# Redesigning a minibinder for a Caballeronia Fis family regulator

The target is a Fis family transcriptional regulator from Caballeronia, or possibly one domain of it.

Target sequence: MGLQSRLAFEAVLHGKASRRDVLGVVQATLLTGFITEAGHGLLELGFIRQVEDEVLSILHSGEKDATWEFSEALLTSLRQIINEHDRQLRETRLGIVIAAVQKLDRRIASSSSKLSAA

Starting minibinder: SSRLKRLARTVWKQLQSAKNDEEQERILRSFLRRYGFPNAGERSLTAIAVFLIKFAIALRFDR

A model of the two together, with the target as the first chain:
Amino acid sequence: MGLQSRLAFEAVLHGKASRRDVLGVVQATLLTGFITEAGHGLLELGFIRQVEDEVLSILHSGEKDATWEFSEALLTSLRQIINEHDRQLRETRLGIVIAAVQKLDRRIASSSSKLSAA
Amino acid sequence: SSRLKRLARTVWKQLQSAKNDEEQERILRSFLRRYGFPNAGERSLTAIAVFLIKFAIALRFDR
Repeated sequence: MGLQSRLAFEAVLHGKASRRDVLGVVQATLLTGFITEAGHGLLELGFIRQVEDEVLSILHSGEKDATWEFSEALLTSLRQIINEHDRQLRETRLGIVIAAVQKLDRRIASSSSKLSAA
Repeated sequence: SSRLKRLARTVWKQLQSAKNDEEQERILRSFLRRYGFPNAGERSLTAIAVFLIKFAIALRFDR
């Protein structure tokens, strides 16, 4: 079931990402961060936070000029996060995951309010 | 599809109203039983729940 996040990452890796694919990677990174913050992560939180900033920057920039470019260093970091994301979904108690998704939902709602004028 | 979109939002609302992990699990198992997956393992249950929730959340980004 972590397949959607991995497919989104594969699209990014091959330079074929849509906005939806980039959003999928952003959401996976943010959710990994929330679950790690709750004490259920194997990656350093600071590392995840740095990657979050980078992918959010790419998302924001790409919405303006329809271009989503990822550096090789960032792609290497994202592979680690996608692997951790998959592990977290396999091994983390449902209640912890649901709570992290609630945080993600609130984060997205705030961003959608600020990003959309329509 | 709009049918999956409505379903994902319904399940998400129910999960948010659940009082504990046991009720969350019951909600997901009821959903899966209805759609032909009555014996999904606990790991599959978590992954499916996250998939549905991400789908519902992603639709909020897709105008």

Nothing here was measured: every structure and every effect on binding is a computed prediction.

1. The first design changed Lys54 to Phe in the binder's third helix, and the modelled interaction got stronger. The starting binder could not be placed reliably on the target, but now Phe54 lay against the target's Gln27, Ala28, Leu31, His85 and Leu104. This largely nonpolar patch probably suited a ring better than a charged lysine. The design became the incumbent.

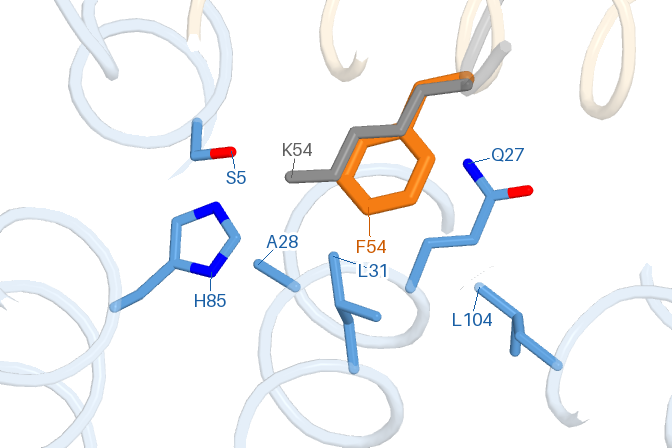
Lys54 to Phe near the target's Gln27, Leu31, His85 and Leu104, with the old side chain in gray, the new in orange and target residues in blue. Throughout, dashed lines are the polar contacts of just the one model drawn; the text counts only contacts that most of the models share.

2. Changing Asp21 to Thr, in the second helix, left predicted binding about the same. The aspartate had formed a salt bridge with the target's Arg93, whereas threonine only grazed Leu94 and Gly95. The binder's Gln16 also lost touch with the target's Gln102. Apparently the salt bridge was dispensable with a small polar replacement, but the incumbent stayed.

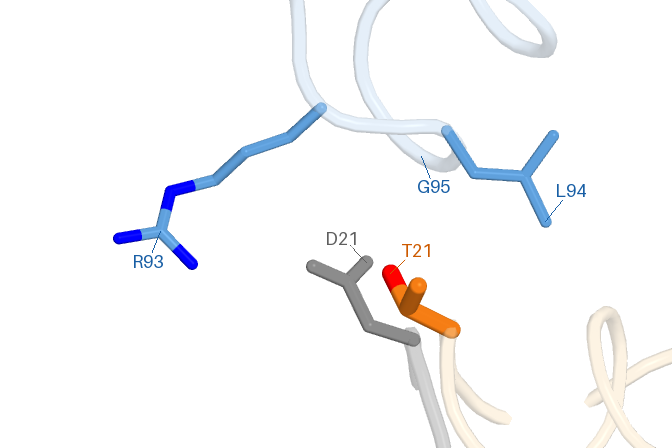
Asp21 to Thr beside the target's Arg93, Leu94 and Gly95.

3. Leu15 to Asn in the first helix, together with Asp21 to Ala, was predicted to weaken binding greatly. The binder no longer had a dependable position, where previously Leu15 had rested on the target's Ile98 and Asp21 had paired with Arg93. Since design 2 tolerated losing that charge, the polar asparagine at a greasy contact is a reasonable suspect, though neither change was tested alone.

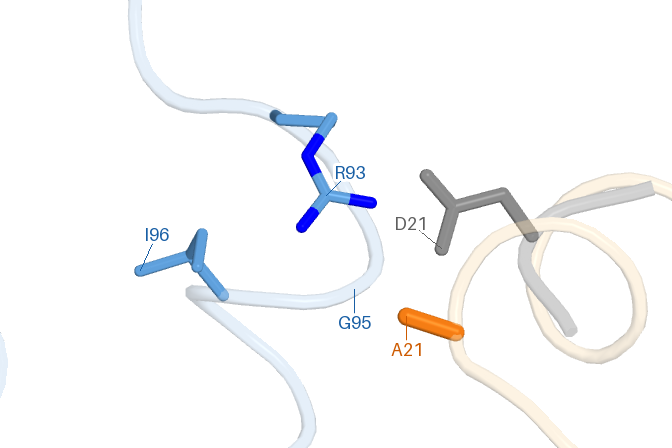
Asp21 to Ala, overlaid on the earlier design's pose, with the target's Arg93, Gly95 and Ile96.

4. Thr46 to Ser in the third helix and Asp62 to Leu in the tail were computed to be favorable together. Serine kept threonine's contacts with the target's Leu89 and Val97 but not Leu94. Leucine gave up salt bridges to Arg19 and Arg20 and leaned on Arg19 instead. The binder's Phe54 also shifted from the target's Ala28 and Leu31 toward Arg20, Leu23 and Gly24, so the helix may have found a better seat. Both changes entered the incumbent, with the credit undivided.

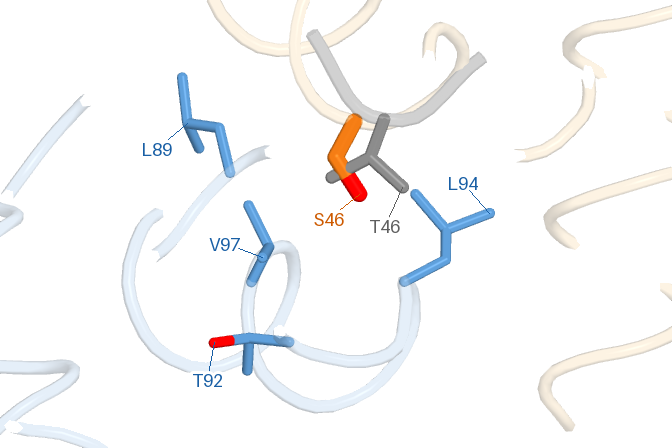
Thr46 to Ser among the target's Leu89, Thr92, Leu94 and Val97.

5. With Trp12 to Leu in the first helix and Asp21 to Ala, the modelled interaction got much weaker. Trp12 had covered the target's Ile98, Val101 and Gln102 and hydrogen bonded to Asp105, while Asp21 had held Arg93. The variant yielded no trustworthy arrangement. Leucine has neither the broad ring nor the hydrogen bond donor of tryptophan, which could explain the loss, but the alanine may have contributed.

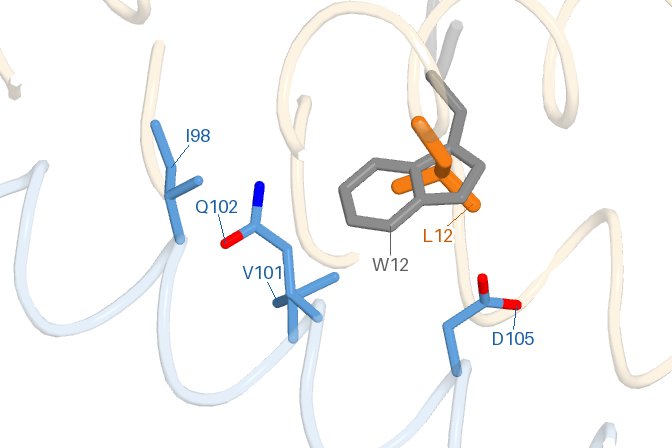
Trp12 to Leu facing the target's Ile98, Val101, Gln102 and Asp105.

6. The next design combined Gln16 to Thr in the first helix with Leu28 to Tyr in the second, and predicted binding fell sharply. Gln16 had only brushed the target's Gln102 and Asp105, while Leu28 had sat against Leu94. Afterward the binder's placement was uncertain. A bulky tyrosine might crowd the leucine contact, and threonine is a poorer helix former than glutamine, so either could be responsible.

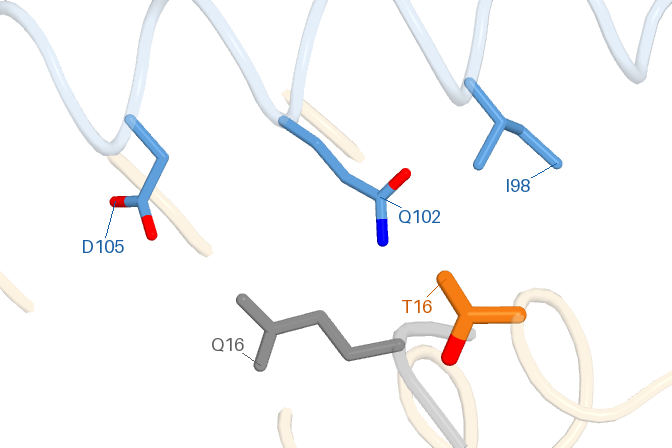
Gln16 to Thr near the target's Ile98, Gln102 and Asp105.

7. Phe51 to Asp and Ala58 to Ile, both in the third helix, were predicted to strengthen binding. Alanine had scarcely reached the target's Leu23, but the larger isoleucine met Gln27 and Ile108, plausibly filling spare room. Aspartate traded phenylalanine's contact with Gln4 for a light touch on Leu3 and Gln4. Elsewhere, the binder's Ser44 gained a hydrogen bond to the target's Leu89 backbone, and its Arg60 lost a salt bridge to Asp105. The pair was carried forward.

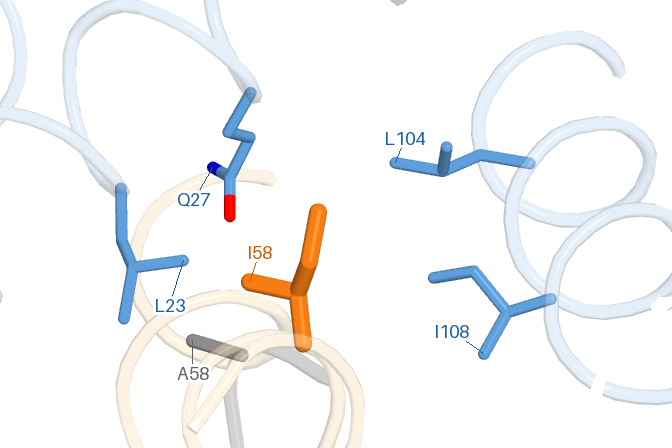
Ala58 to Ile with the target's Leu23, Gln27, Leu104 and Ile108.

8. Leu62 to Phe made little difference to the modelled interaction. Leucine had by now settled against the target's Leu23. Phenylalanine kept that contact, reached the target's Leu59 and Leu115, and made a backbone hydrogen bond to Arg19. Extra contacts from a potentially mobile tail may be worth little, and the incumbent kept its leucine.

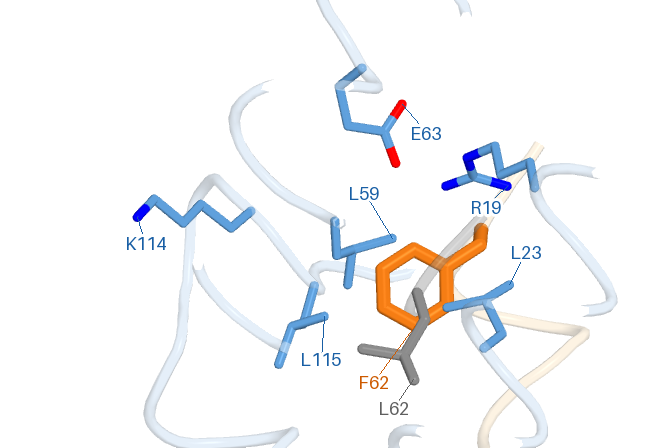
Leu62 to Phe, with the old binder overlaid on the new pose, near the target's Arg19, Leu23, Leu59 and Leu115.

9. Leu45 to Arg and Phe61 to Leu, at opposite ends of the third helix, were computed to be highly unfavorable. Leu45 had been at the fringe of the target's Leu94, and Phe61 had lain against Ile108 and Ser116. No reliable complex emerged. Putting a charge near a nonpolar patch may have hurt, as may shrinking the ring, and this design could not separate the two.

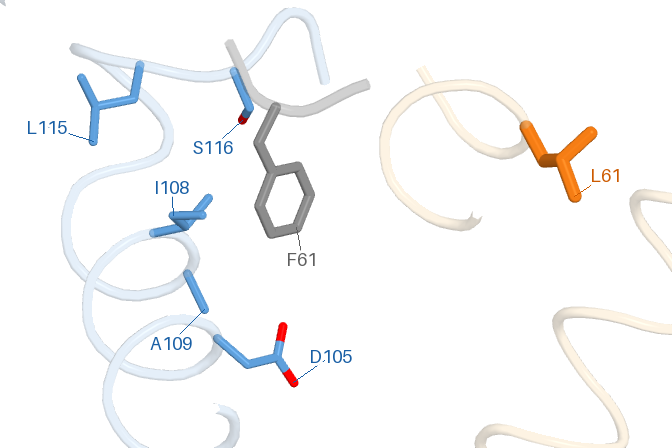
Phe61 to Leu, overlaid on the earlier design's pose, near the target's Ile108, Leu115 and Ser116.

10. Asp21 to Ile was predicted to weaken binding. Isoleucine abandoned the salt bridge to the target's Arg93 and nestled against Leu94 and Gly95, while the binder's Glu25 also reached Leu94. Threonine had lost the same bridge without a predicted cost, so charge is unlikely to be the whole story. This spot beside a target loop may prefer a small polar side chain to a larger greasy one.

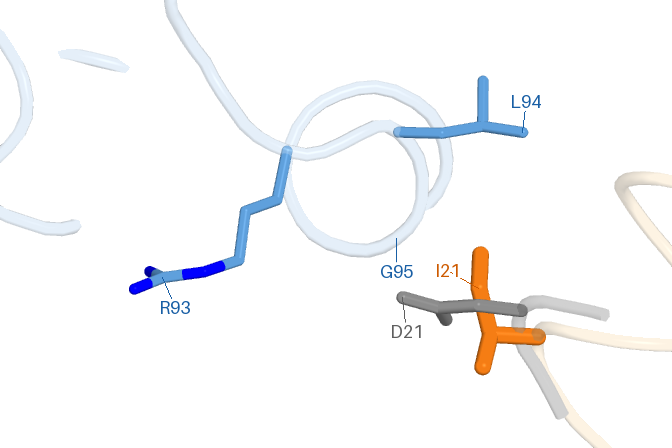
Asp21 to Ile beside the target's Arg93, Leu94 and Gly95.

11. Changing Phe55 to Trp in the third helix was computed to be roughly neutral. Both rings only skimmed the target's Gln4 and Arg20. The larger one found nothing new to cover, as might be expected at the edge of an interface, and Phe55 stayed.

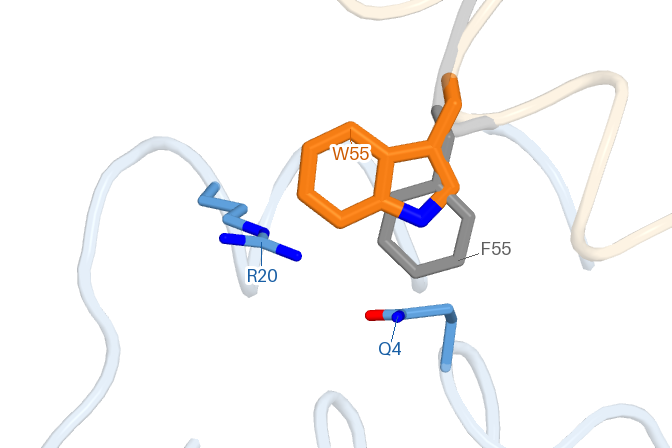
Phe55 to Trp near the target's Gln4 and Arg20.

12. After Gln16 to Lys and Phe61 to Ile, the modelled interaction was essentially unchanged. Lysine turned glutamine's glancing contacts into a salt bridge with the target's Asp105. Isoleucine retained Ile108 but lost Ser116, and the binder's Phe55 moved closer to the target's Gln4. A gain and a loss may have cancelled, or neither mattered much. The pair was not adopted.

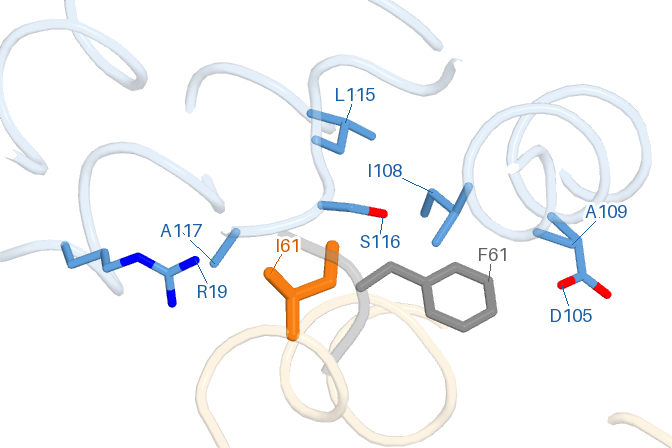
Phe61 to Ile near the target's Ile108, Leu115 and Ser116.

13. Val50 to Gly, in the middle of the third helix, was predicted to weaken binding severely. Valine had fitted against the target's Leu31 and Leu89, with its backbone hydrogen bonded to Gln27. Glycine kept only a faint touch on Leu89. The binder's Trp12 also lost its hydrogen bond to Asp105, and Phe54 left the target's Arg20 and Leu23. Glycine probably left a hollow and loosened the helix, which new hydrogen bonds from the binder's Ser46 did not offset.

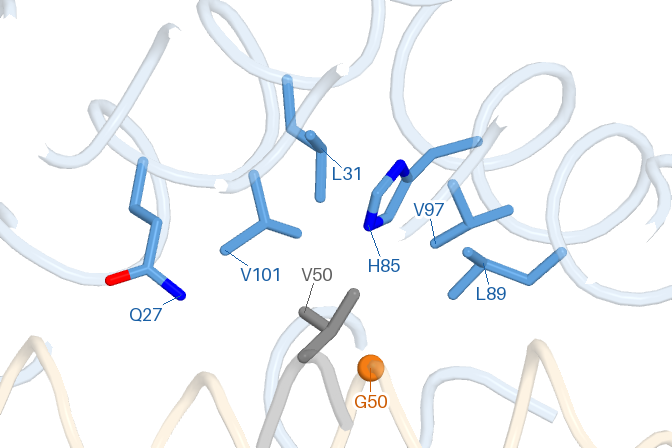
Val50 to Gly among the target's Gln27, Leu31, Leu89 and Val97.

14. When the design changed Phe54 to Thr, the modelled interaction got stronger. The ring had spanned the target's Gln4, Arg20, Leu23, Gly24 and Gln27, while threonine touched only Gln27. However, the binder's Glu25, Ala47 and Phe55 gained contacts with the target's Leu94, Leu89 and Gln4, respectively, even as Val50 and Ile58 lost theirs with Gln27. A smaller side chain may have let the binder settle more comfortably, and the benefit in design 1 may have come partly from removing lysine. This became the incumbent.

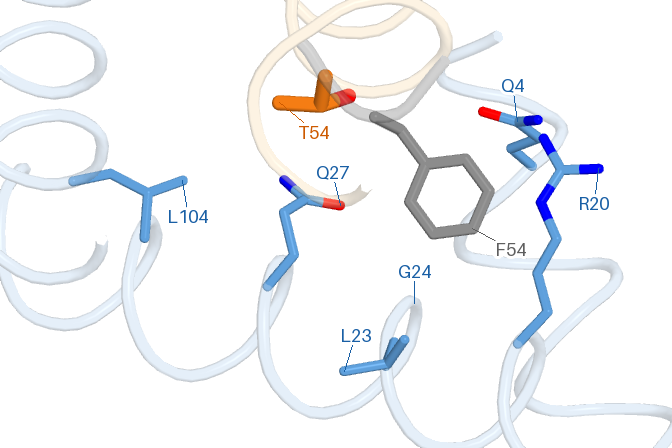
Phe54 to Thr with the target's Arg20, Leu23, Gly24 and Gln27.

15. Gln16 to Arg was computed to be unfavorable. Glutamine had rested on the target's Gln102, but arginine only brushed Gln102 and Asp105, without the salt bridge lysine had made. The binder's Ile58 slid from Asp105 and Ile108 toward Leu23, and its Arg60 paired with Asp105. That rearrangement may have cost more than it returned, although the contacts do not show why arginine prompted it.

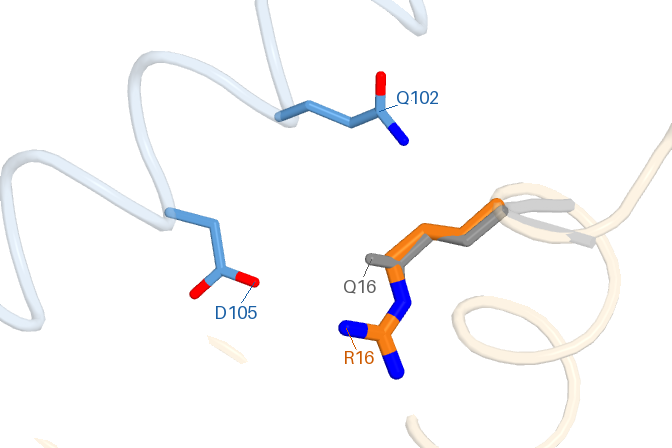
Gln16 to Arg facing the target's Gln102 and Asp105.

16. Trp12 to Tyr made the modelled interaction far weaker. Tyrosine still touched the target's Gln102 and hydrogen bonded to Asp105, but it lost Ile98 and Val101. Contacts from the binder's Glu25, Phe55 and Leu59 disappeared too. The hydrogen bond was evidently not enough, which suggests that tryptophan's wide nonpolar face matters, consistent with the leucine variant in design 5.

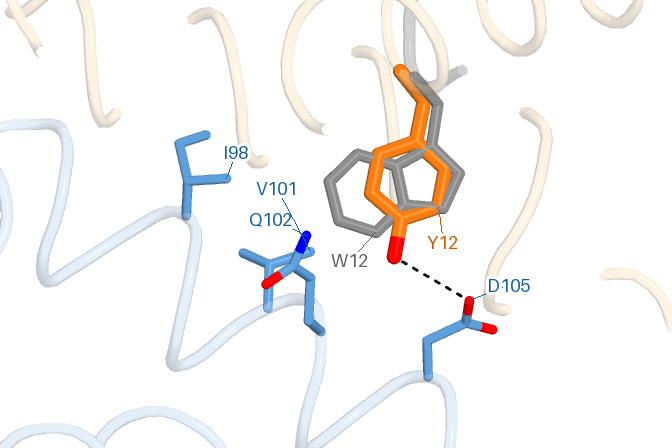
Trp12 to Tyr against the target's Ile98, Val101, Gln102 and Asp105.

17. Together, Asp51 to Asn and Phe61 to Leu brought a large drop in predicted binding. Asp51 had been touching the target's Gly2 and hydrogen bonding to the Leu3 backbone, whereas asparagine merely hovered nearby. Leu61 kept Ile108 and added Leu23, Leu115 and a backbone hydrogen bond to Arg19. Farther off, the binder's Asp21 and Ser44 lost their hydrogen bonds to the target's backbone. Losing aspartate's grip is a plausible cause, but Leu61 also appeared in design 9 and cannot be cleared.

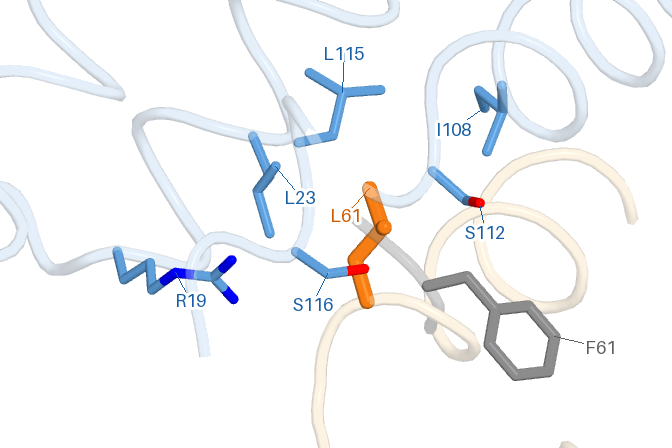
Phe61 to Leu near the target's Arg19, Leu23, Ile108 and Leu115.

18. Asp51 to Leu, on its own, was computed to be strongly unfavorable, and the binder could no longer be placed with any certainty. Aspartate had sat at the start of a target helix, by Gly2 and Leu3, where exposed backbone NH groups welcome a negative hydrogen bond acceptor. Leucine cannot play that part. Phenylalanine had been workable here earlier, so the reliance on aspartate may have developed as the rest of the helix changed.

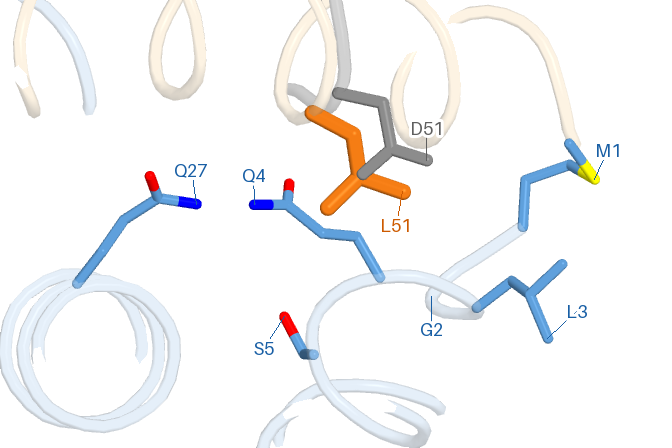
Asp51 to Leu beside the target's Gly2, Leu3 and Gln4.

The best design overall was design 14, which carried Thr46 to Ser, Phe51 to Asp, Lys54 to Thr, Ala58 to Ile and Asp62 to Leu. It was predicted to bind far more strongly than the start, with a confidently modelled interface.

Final minibinder: SSRLKRLARTVWKQLQSAKNDEEQERILRSFLRRYGFPNAGERSLSAIAVDLITFAIILRFLR

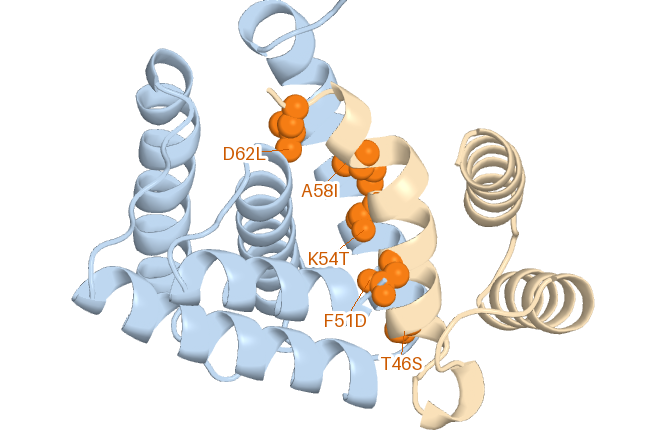
The final complex, with the target in pale blue, the binder in pale orange and side chains that differ from the start as orange spheres.

The predictions favor a binder that covers the target's nonpolar patches and secures their edges with polar groups. The clearest preferences are tryptophan at binder position 12, spanning the target's Ile98 and Val101 and bonding to Asp105; a nonpolar side chain such as valine at 50, against Leu31 and Leu89; and aspartate at 51, meeting the Leu3 backbone. Position 54, by the target's Gln27, did best with a small uncharged threonine. Position 21, near Arg93, suits aspartate or threonine, and glutamine at 16 is preferred to arginine.

Less firmly, because they were changed only in pairs, the predictions support serine at binder position 46 by the target's Leu89 and Val97, leucine at 28 by Leu94, isoleucine at 58 by Ile108, and phenylalanine or isoleucine at 61. They argue against a smaller side chain at 12, glycine at 50, leucine at 51 and isoleucine at 21. Larger rings at 55 and 62 offered no predicted gain, and added contacts or salt bridges were not in themselves a sign of a better design.